# Mutating a nanobody against a putative bacterial transcriptional regulator

The target is a putative transcriptional regulator from bacteria, possibly a single domain of the full protein.

Target sequence: MSKLKPTNPDFLNGVPELLVLQLLARTPMHGYELVRSIARATDTQLEFGEGCIYPILHRLEREGLLAGETVQAGKRTRIVYRVTAAGLQRLAQSTSAWEAVVASVNRVLQGGGDADTAMA

Starting nanobody, numbered sequentially along the chain: QVQLQESGGGLVQAGDSLRLSCTTSGSTSSIRAVGWFRQAPGEEREFGASISRFGRTNYADSVKGRFTISRDNAKNTVYLQMNSLKAEDTAVYYCAAYVYREGDFFDLDQYWGQGTQVTVSS

Predicted complex (target, then binder):
């Protein structure tokens, strides 16, 4: 059984933000639930700790892409985040950019270099 | 920790304006948001308005358009400007601060002031 380690943010730049926006667009949630939801949704192939996710949530909220509402959770008060209209626009743009990257990488992996010149 | 002191309450007539102040002290750099709540006699405490550290404001429908929340970071003070006051605005007004817990990224502690009375006569 392979042991998955916390993912290095440098080599996956932009991926944690995309996942944060997508999951919060489906369901508003607090930060602890979001960290666990990323791991669950990726079958533990991608795990990002609180120290990685908090700066992303902070930045996205500062930029107006997320809105946070305080809620009482037992003896704790937590922030439930939701995606704003501007955040949905960012998610759509980021999703399209990601799909273009995937298609480009797959073209190289599948030997698509010769096919590209035939299409010019 | 964080301490809050409300001021500016009093007795006014319907249609008047009043500005409440909430001055915070202590570990103020960790404040996520400050809000104003109110409690009329025999009722539960209800949300009025809030302002986040990023400047985003929220208002209850009952006060939207009449109340304005603002912040002066240099004075560690949050203001509630209440215009066009009505008798139903009579309540004890409380400020509350939501503060990030040290060593924790997502949990907040909630601190309350002692309240200031606002009475609006007809």
């Amino acid at each position: 059984m392979s042991k998955l380690k916390p993912t290095n943010p440098d080599f996956l730049n932009g991926v944690p933000e995309l996942l944060v926006l997508q999951l919060l667009a489906r369901t508003p949630m607090h930060g602890y639930e979001l960290v666990r939801s990323i791991a669950r949704a990726t079958d533990t192939q991608l795990e990002f700790g609180e120290g990685c996710i908090y700066p992303i949530l902070h930045r996205l909220e500062r930029e107006g892409l997320l809105a946070g509402e305080t809620v009482q959770a037992g003896k704790r008060t937590r922030i439930v985040y939701r995606v704003t209209a501007a955040g949905l626009q960012r998610l759509a743009q980021s999703t399209s950019a990601w799909e273009a990257v995937v298609a480009s990488v797959n073209r190289v992996l599948q030997g698509g270099g010769d096919a590209d010149t035939a299409m010019a | 920790q964080v301490q809050l002191q409300e001021s500016g309450g009093g007795l006014v007539q319907a249609g008047d304006s009043l500005r409440l102040s909430c001055t915070t002290s202590g570990s103020t750099s960790s404040i996520r948001a400050v809000g104003w709540f109110r409690q009329a006699p025999g009722e539960e405490r209800e949300f009025g308005a809030s302002i986040s550290r990023f400047g985003r404001t929220n208002y209850a429908d009952s006060v939207k358009g009449r109340f304005t929340i603002s912040r002066d970071n240099a004075k560690n003070t949050v203001y509630l400007q209440m215009n066009s006051l009505k008798a139903e605005d009579t309540a004890v007004y409380y400020c509350a601060a939501y503060v990030y817990r040290e060593g924790d990224f997502f949990d907040l502690d909630q601190y309350w002031g002692q309240g200031t009375q606002v009475t609006v006569s007809s």

All the structures and binding outcomes described here are computed predictions, not measurements.

1. The first variant combines Arg53Glu in CDR2 with Asp107Met in CDR3. In the starting nanobody, Arg53 only grazes the target's Tyr54 and His58, while Asp107 lies against target Arg76 and forms salt bridges with it and Arg78. The variant scores above the start and becomes the template, the design on which further mutations are made. Glu53 now hydrogen bonds to His58, and Met107 rests against both arginines without pairing with their charges. Elsewhere, binder Arg32 gains a hydrogen bond to the backbone of target Gly68, and binder Phe106 reaches target Ile53. The binder's Phe105 trades its packing on target Glu50 and Gly51 for a backbone hydrogen bond to Glu50, and its Arg101 stops packing on Arg76. These adjustments may together outweigh the lost salt bridges, but neither mutation can be credited alone.

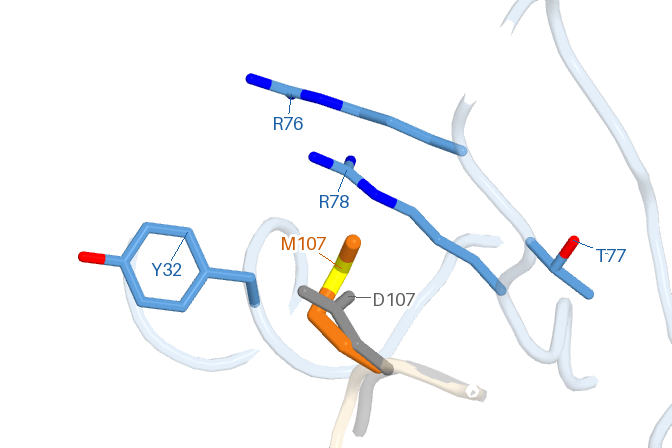
Asp107Met near target Tyr32, Arg76, Thr77 and Arg78, with the old side chain in gray, the new one in orange and target residues in blue. The close-ups each come from a single predicted structure, whose polar contacts are dashed; the description keeps to bonds found in a majority of the models.

2. Phe54Asn changes a CDR2 residue whose ring lies against His58, Glu61 and Arg62 on a target helix. This variant scores far below the template, and no reliable binding pose emerges. Although those target residues are polar, their rings and carbon stems offer a surface that a phenyl group can cover. Asparagine is probably too small and polar to do that job.

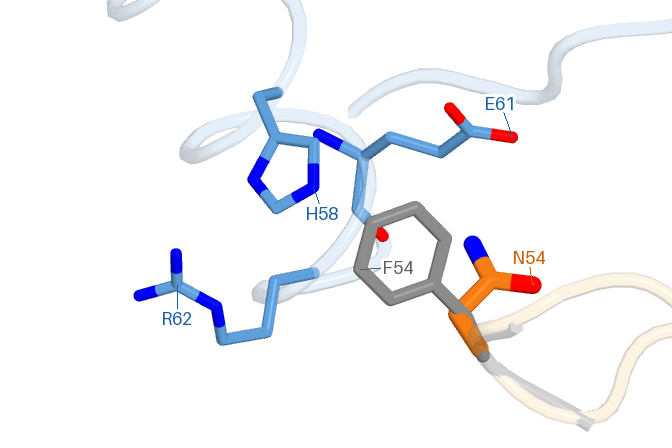
Phe54Asn overlaid on the template's pose, with target His58, Glu61 and Arg62.

3. Tyr100Phe removes the hydroxyl from a CDR3 tyrosine that packs against the target's Tyr54 and Ile79. By the score, the result is greatly inferior to the template, and its position on the target is uncertain. The contacts do not explain this, since the ring remains and the hydroxyl had no predicted hydrogen bond to the target. It might help hold the loop in shape.

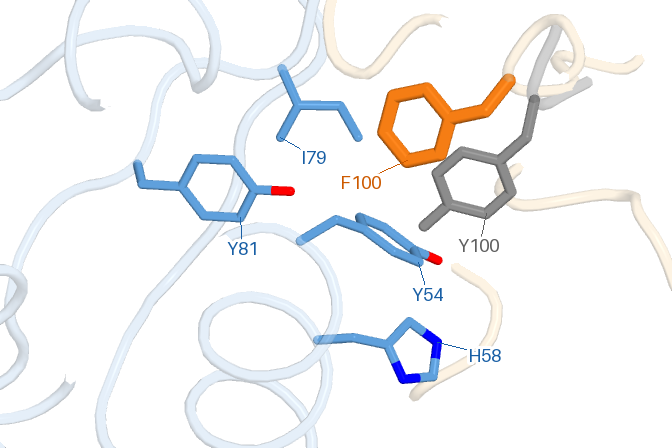
Tyr100Phe overlaid on the template's pose, with target Tyr54, His58, Ile79 and Tyr81.

4. Asp104Tyr replaces a CDR3 aspartate that, in the template, sits close to the like charge of target Glu50. The variant scores below the template. The nanobody adopts a different pose, in which Tyr104 touches target Asn13. Removing a repulsion looks attractive on paper, but the bulky ring may not suit the original arrangement, or the loop may depend on the aspartate.

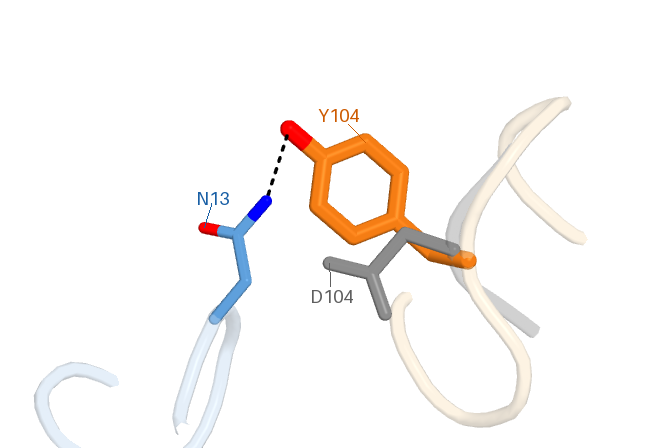
Asp104Tyr and target Asn13, with the template overlaid on the variant's pose.

5. In CDR1, Arg32Ser shortens a side chain that makes a salt bridge with target Glu61, hydrogen bonds to the backbone of Gly68 and leans on Ile79. The score falls far below the template's, with no dependable pose. Arginine spans the space between a helix and the neighboring strands of the target, and serine likely cannot reach across it.

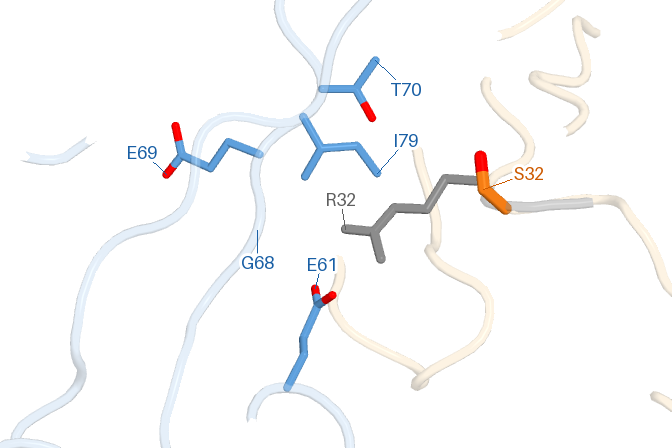
Arg32Ser overlaid on the template's pose, with target Glu61, Gly68, Thr70 and Ile79.

6. Asp104Gln swaps the binder's aspartate near target Glu50 for a neutral, slightly longer side chain. This design is much inferior to the template by the score, and the prediction cannot place it with confidence. Both tyrosine and glutamine remove the charge clash, yet both lose ground. That suggests the aspartate supplies something more valuable, perhaps support for the CDR3 turn, although its target contacts do not show what.

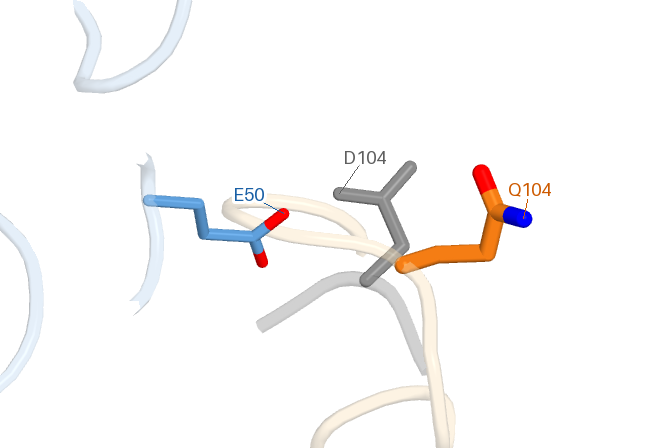
Asp104Gln overlaid on the template's pose, with target Glu50.

7. Phe105Met and Leu108Gly are made together in CDR3. Phe105 packs on target Tyr54 and hydrogen bonds through its backbone to Glu50. Leu108 lies against Thr77 and Ile79 on a target strand and shares a backbone-to-backbone hydrogen bond with Thr77. The pair scores well below the template and yields no trustworthy pose. Glycine gives up the leucine's packing and may loosen the backbone that meets the strand, while methionine gives up a flat ring. Either change could be responsible.

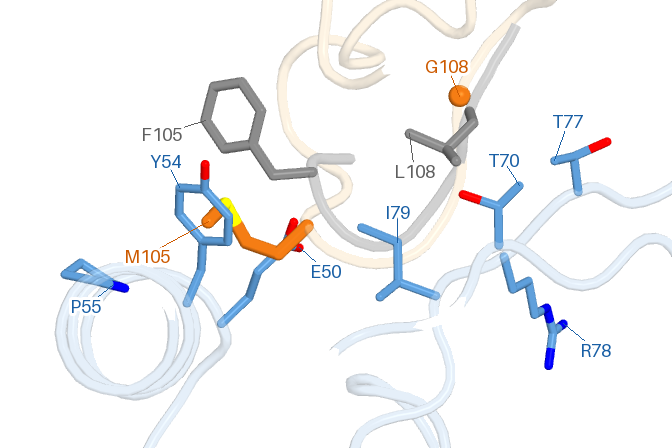
Phe105Met and Leu108Gly overlaid on the template's pose, with target Glu50, Tyr54, Thr77 and Ile79.

8. Leu108Phe puts an aromatic ring in place of the binder leucine that sits on target Thr77 and Ile79. It scores far below the template, without a settled binding mode. Being hydrophobic is apparently not enough here. The larger, stiffer side chain may keep the loop from approaching closely enough to hydrogen bond with the backbone of Thr77.

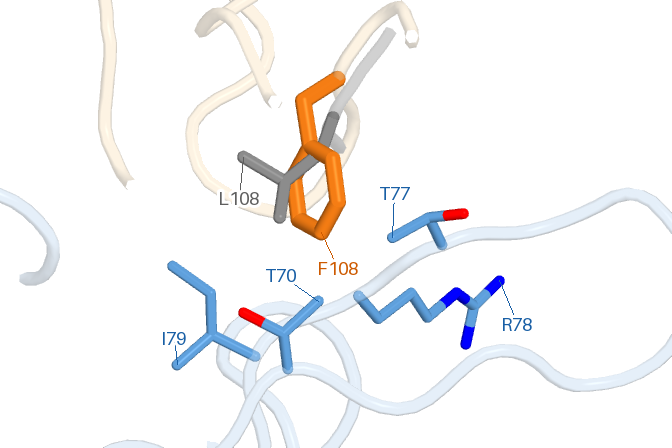
Leu108Phe overlaid on the template's pose, with target Thr70, Thr77 and Ile79.

9. Tyr100Leu offers a branched aliphatic side chain where the binder's tyrosine meets target Tyr54 and Ile79. The score marks it as far inferior to the template, and no convincing complex is predicted. Leucine and phenylalanine both preserve hydrophobic character, so the position seems to need something particular to tyrosine, possibly its full length and polar tip.

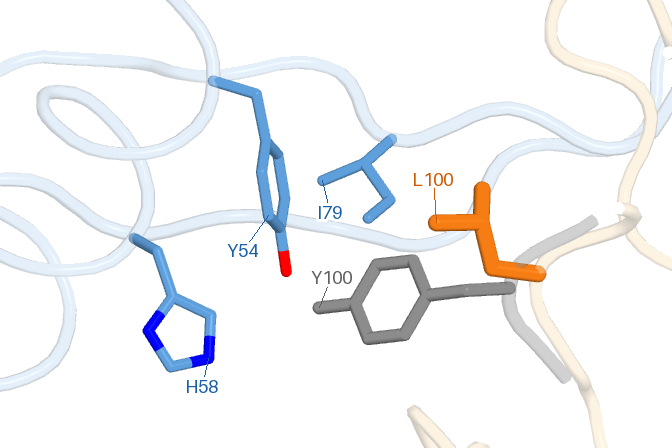
Tyr100Leu overlaid on the template's pose, with target Tyr54, His58 and Ile79.

10. Leu108Tyr gives the binder a ring with a hydroxyl at its contact with target Thr77 and Ile79. The variant lands far below the template in score, and its pose is unresolved. The polar group does not rescue an aromatic at this position, which fits the idea of a snug space shaped for leucine.

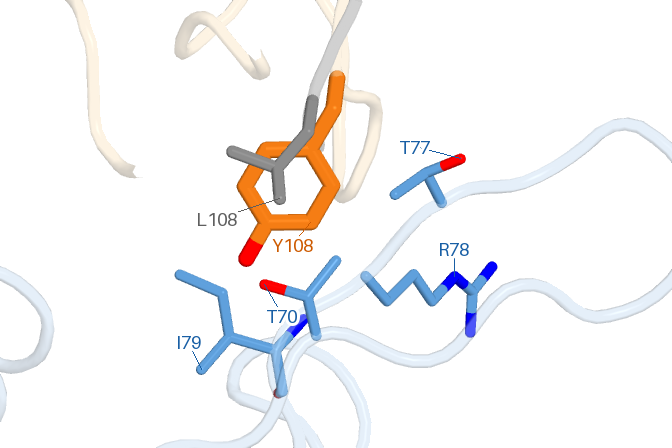
Leu108Tyr overlaid on the template's pose, with target Thr70, Thr77 and Ile79.

11. Phe106Ile alters the CDR3 residue nestled among the target's Gly31, Tyr32, Val35, Glu50, Ile53 and Tyr54. By the score it is inferior to the template by a wide margin, and the modelled placement is unreliable. The phenylalanine looks like an anchor in a largely hydrophobic pocket between helices. Isoleucine is shorter and branches near the backbone, so it probably fills that pocket poorly.

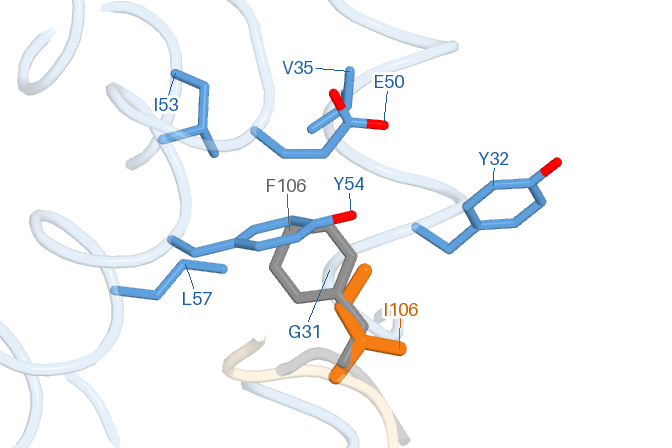
Phe106Ile with target Gly31, Tyr32, Val35, Glu50, Ile53 and Tyr54.

12. Phe105Ile and Phe106Glu replace neighboring CDR3 rings, the first lying on target Tyr54 and the second filling the pocket beside it. This variant scores below the template, though it does have a predicted pose. Ile105 still touches Tyr54 but lacks the backbone hydrogen bond to Glu50. Glu106 hydrogen bonds to target His30, Tyr54 and the backbone of Tyr32, packs on Tyr32, and forms a salt bridge with Arg78. Binder Tyr100 loses its contact with Tyr54, and Asp104 is no longer close to Glu50. The new polar bonds may offset only part of the lost aromatic packing, but the effects of the two mutations cannot be separated.

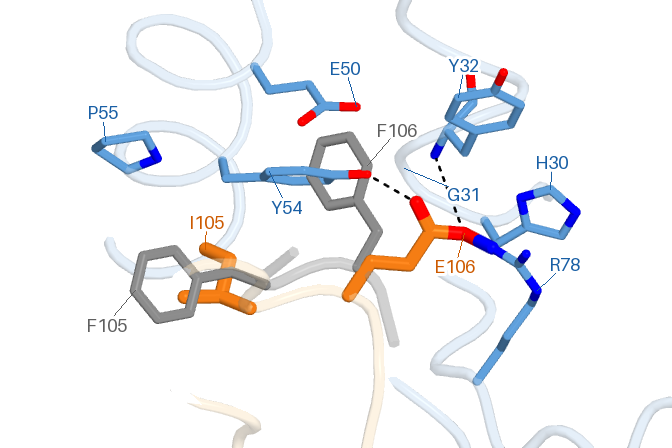
Phe105Ile and Phe106Glu with target His30, Tyr32, Glu50, Tyr54 and Arg78.

13. Phe54Thr places a small, branched residue where the CDR2 ring covers target His58, Glu61 and Arg62. Its score is far below that of the template, and the prediction finds no firm pose. Threonine, like asparagine, is much smaller and more polar than phenylalanine, so the two results suggest that this stretch of helix needs a broad nonpolar cover.

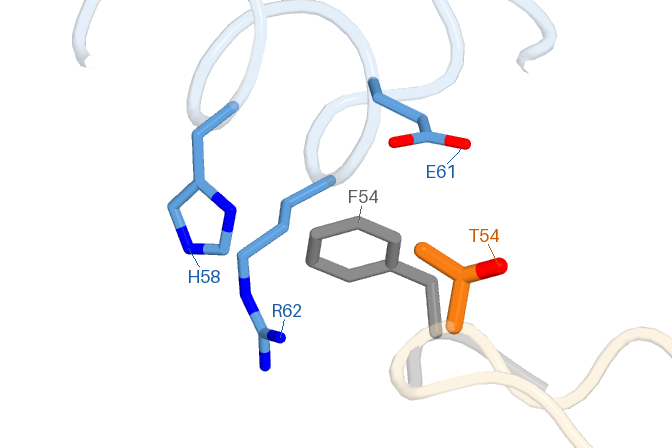
Phe54Thr with target His58, Glu61 and Arg62.

14. Glu53Gln neutralizes the CDR2 glutamate that hydrogen bonds to target His58. The variant scores about level with the template, so Glu53 stays. Gln53 only brushes the histidine, which implies that neither the hydrogen bond nor the negative charge contributes much. If position 53 helped in the first variant, removing the arginine may have been what mattered.

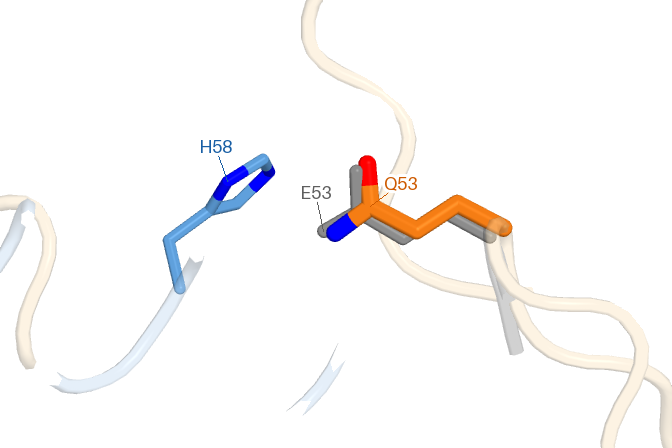
Glu53Gln with target His58.

15. Asp104Gln is now paired with Leu108Ile, changing both the binder aspartate near target Glu50 and the leucine on target Thr77 and Ile79. The combination is far inferior to the template by the score and has no well-defined pose. Asp104Gln already had this effect alone, so little can be said about isoleucine at 108, except that it does not repair the loss.

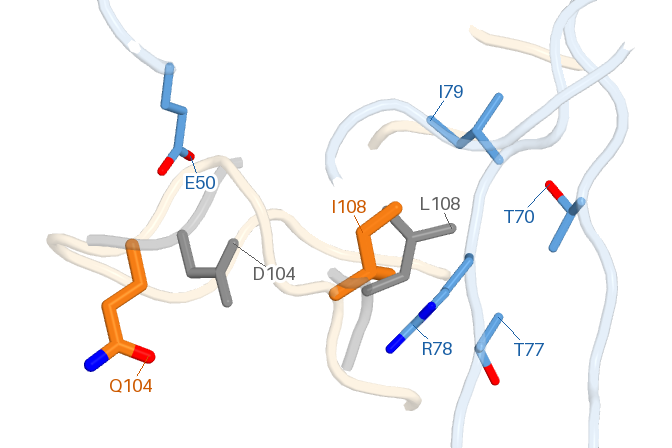
Asp104Gln and Leu108Ile overlaid on the template's pose, with target Glu50, Thr77 and Ile79.

16. Met107Glu introduces a negative charge where the CDR3 methionine rests against target Arg76 and Arg78. The variant scores above the template and takes its place. Glu107 keeps the packing on both arginines, forms salt bridges with them and also touches target Tyr32. Glutamate seems to combine much of methionine's reach with the charge of the original aspartate, a good match for this basic patch.

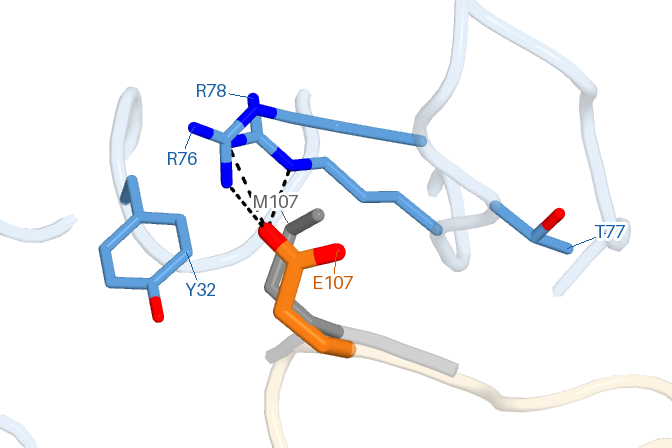
Met107Glu with target Tyr32, Arg76, Thr77 and Arg78.

17. Arg32Tyr exchanges the CDR1 arginine, with its salt bridge to target Glu61, hydrogen bond to the Gly68 backbone and packing on Ile79, for an aromatic residue. This variant is superior to the template by the score, and the mutation is kept. The new tyrosine hydrogen bonds to Glu61 and packs against Glu61, Thr70 and Ile79, while the bond to Gly68 disappears and binder Tyr100 loses touch with Ile79. Taken with the serine result, this suggests that position 32 needs reach and bulk, with a hydrogen bond donor at the tip, more than it needs positive charge.

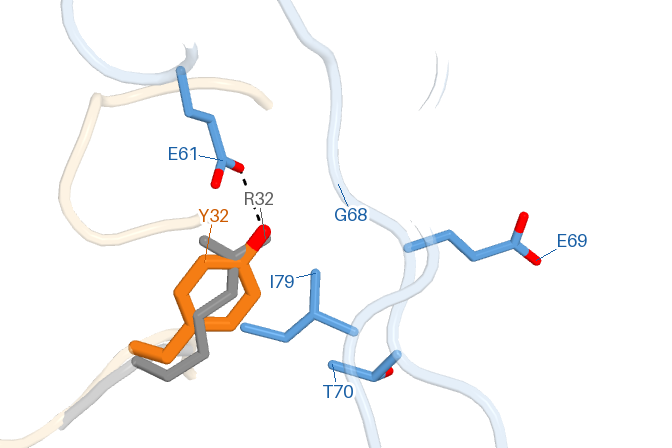
Arg32Tyr with target Glu61, Gly68, Thr70 and Ile79.

The best design overall differs from the start by Arg32Tyr, Arg53Glu and Asp107Glu. It scores far above the starting nanobody, and its interface is predicted with confidence.

Final sequence: QVQLQESGGGLVQAGDSLRLSCTTSGSTSSIYAVGWFRQAPGEEREFGASISEFGRTNYADSVKGRFTISRDNAKNTVYLQMNSLKAEDTAVYYCAAYVYREGDFFELDQYWGQGTQVTVSS

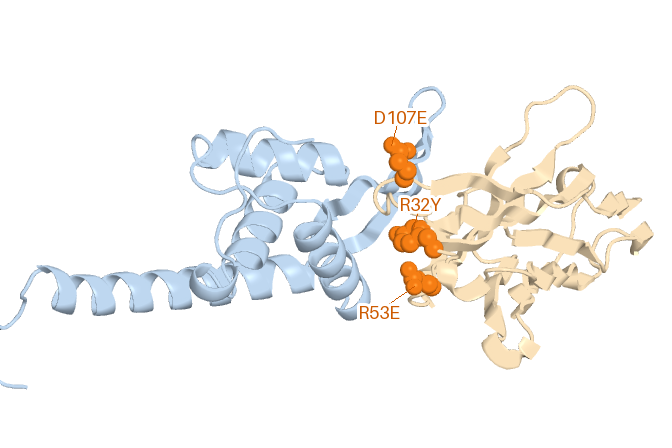
The whole final complex, with the target in pale blue, the binder in pale orange and the side chains that differ from the start as orange spheres.

Against this target, the predictions favor a binder that covers the helices with aromatic rings. Phe106 fills the pocket around target Tyr32, Val35, Ile53 and Tyr54, and Phe54 lies across target His58, Glu61 and Arg62. Binder Tyr100 and Phe105 both rest on target Tyr54, although Phe105 was only ever changed alongside another residue. Along the target's strand, the favored arrangement is a leucine at binder position 108, with its backbone bonded to Thr77, and a glutamate at 107 to meet Arg76 and Arg78. At binder position 32, a tyrosine that links target Glu61 with Thr70 and Ile79 is preferred, while position 53 accepts glutamate or glutamine about equally.

The changes to avoid, by the same predictions, are small residues at binder positions 32 and 54, loss of the ring at 106, and aromatics at 108. Even a swap as mild as phenylalanine for Tyr100 is costly. Asp104 is also best left in place despite its closeness to target Glu50, and in the final model it hydrogen bonds to the target's Tyr32.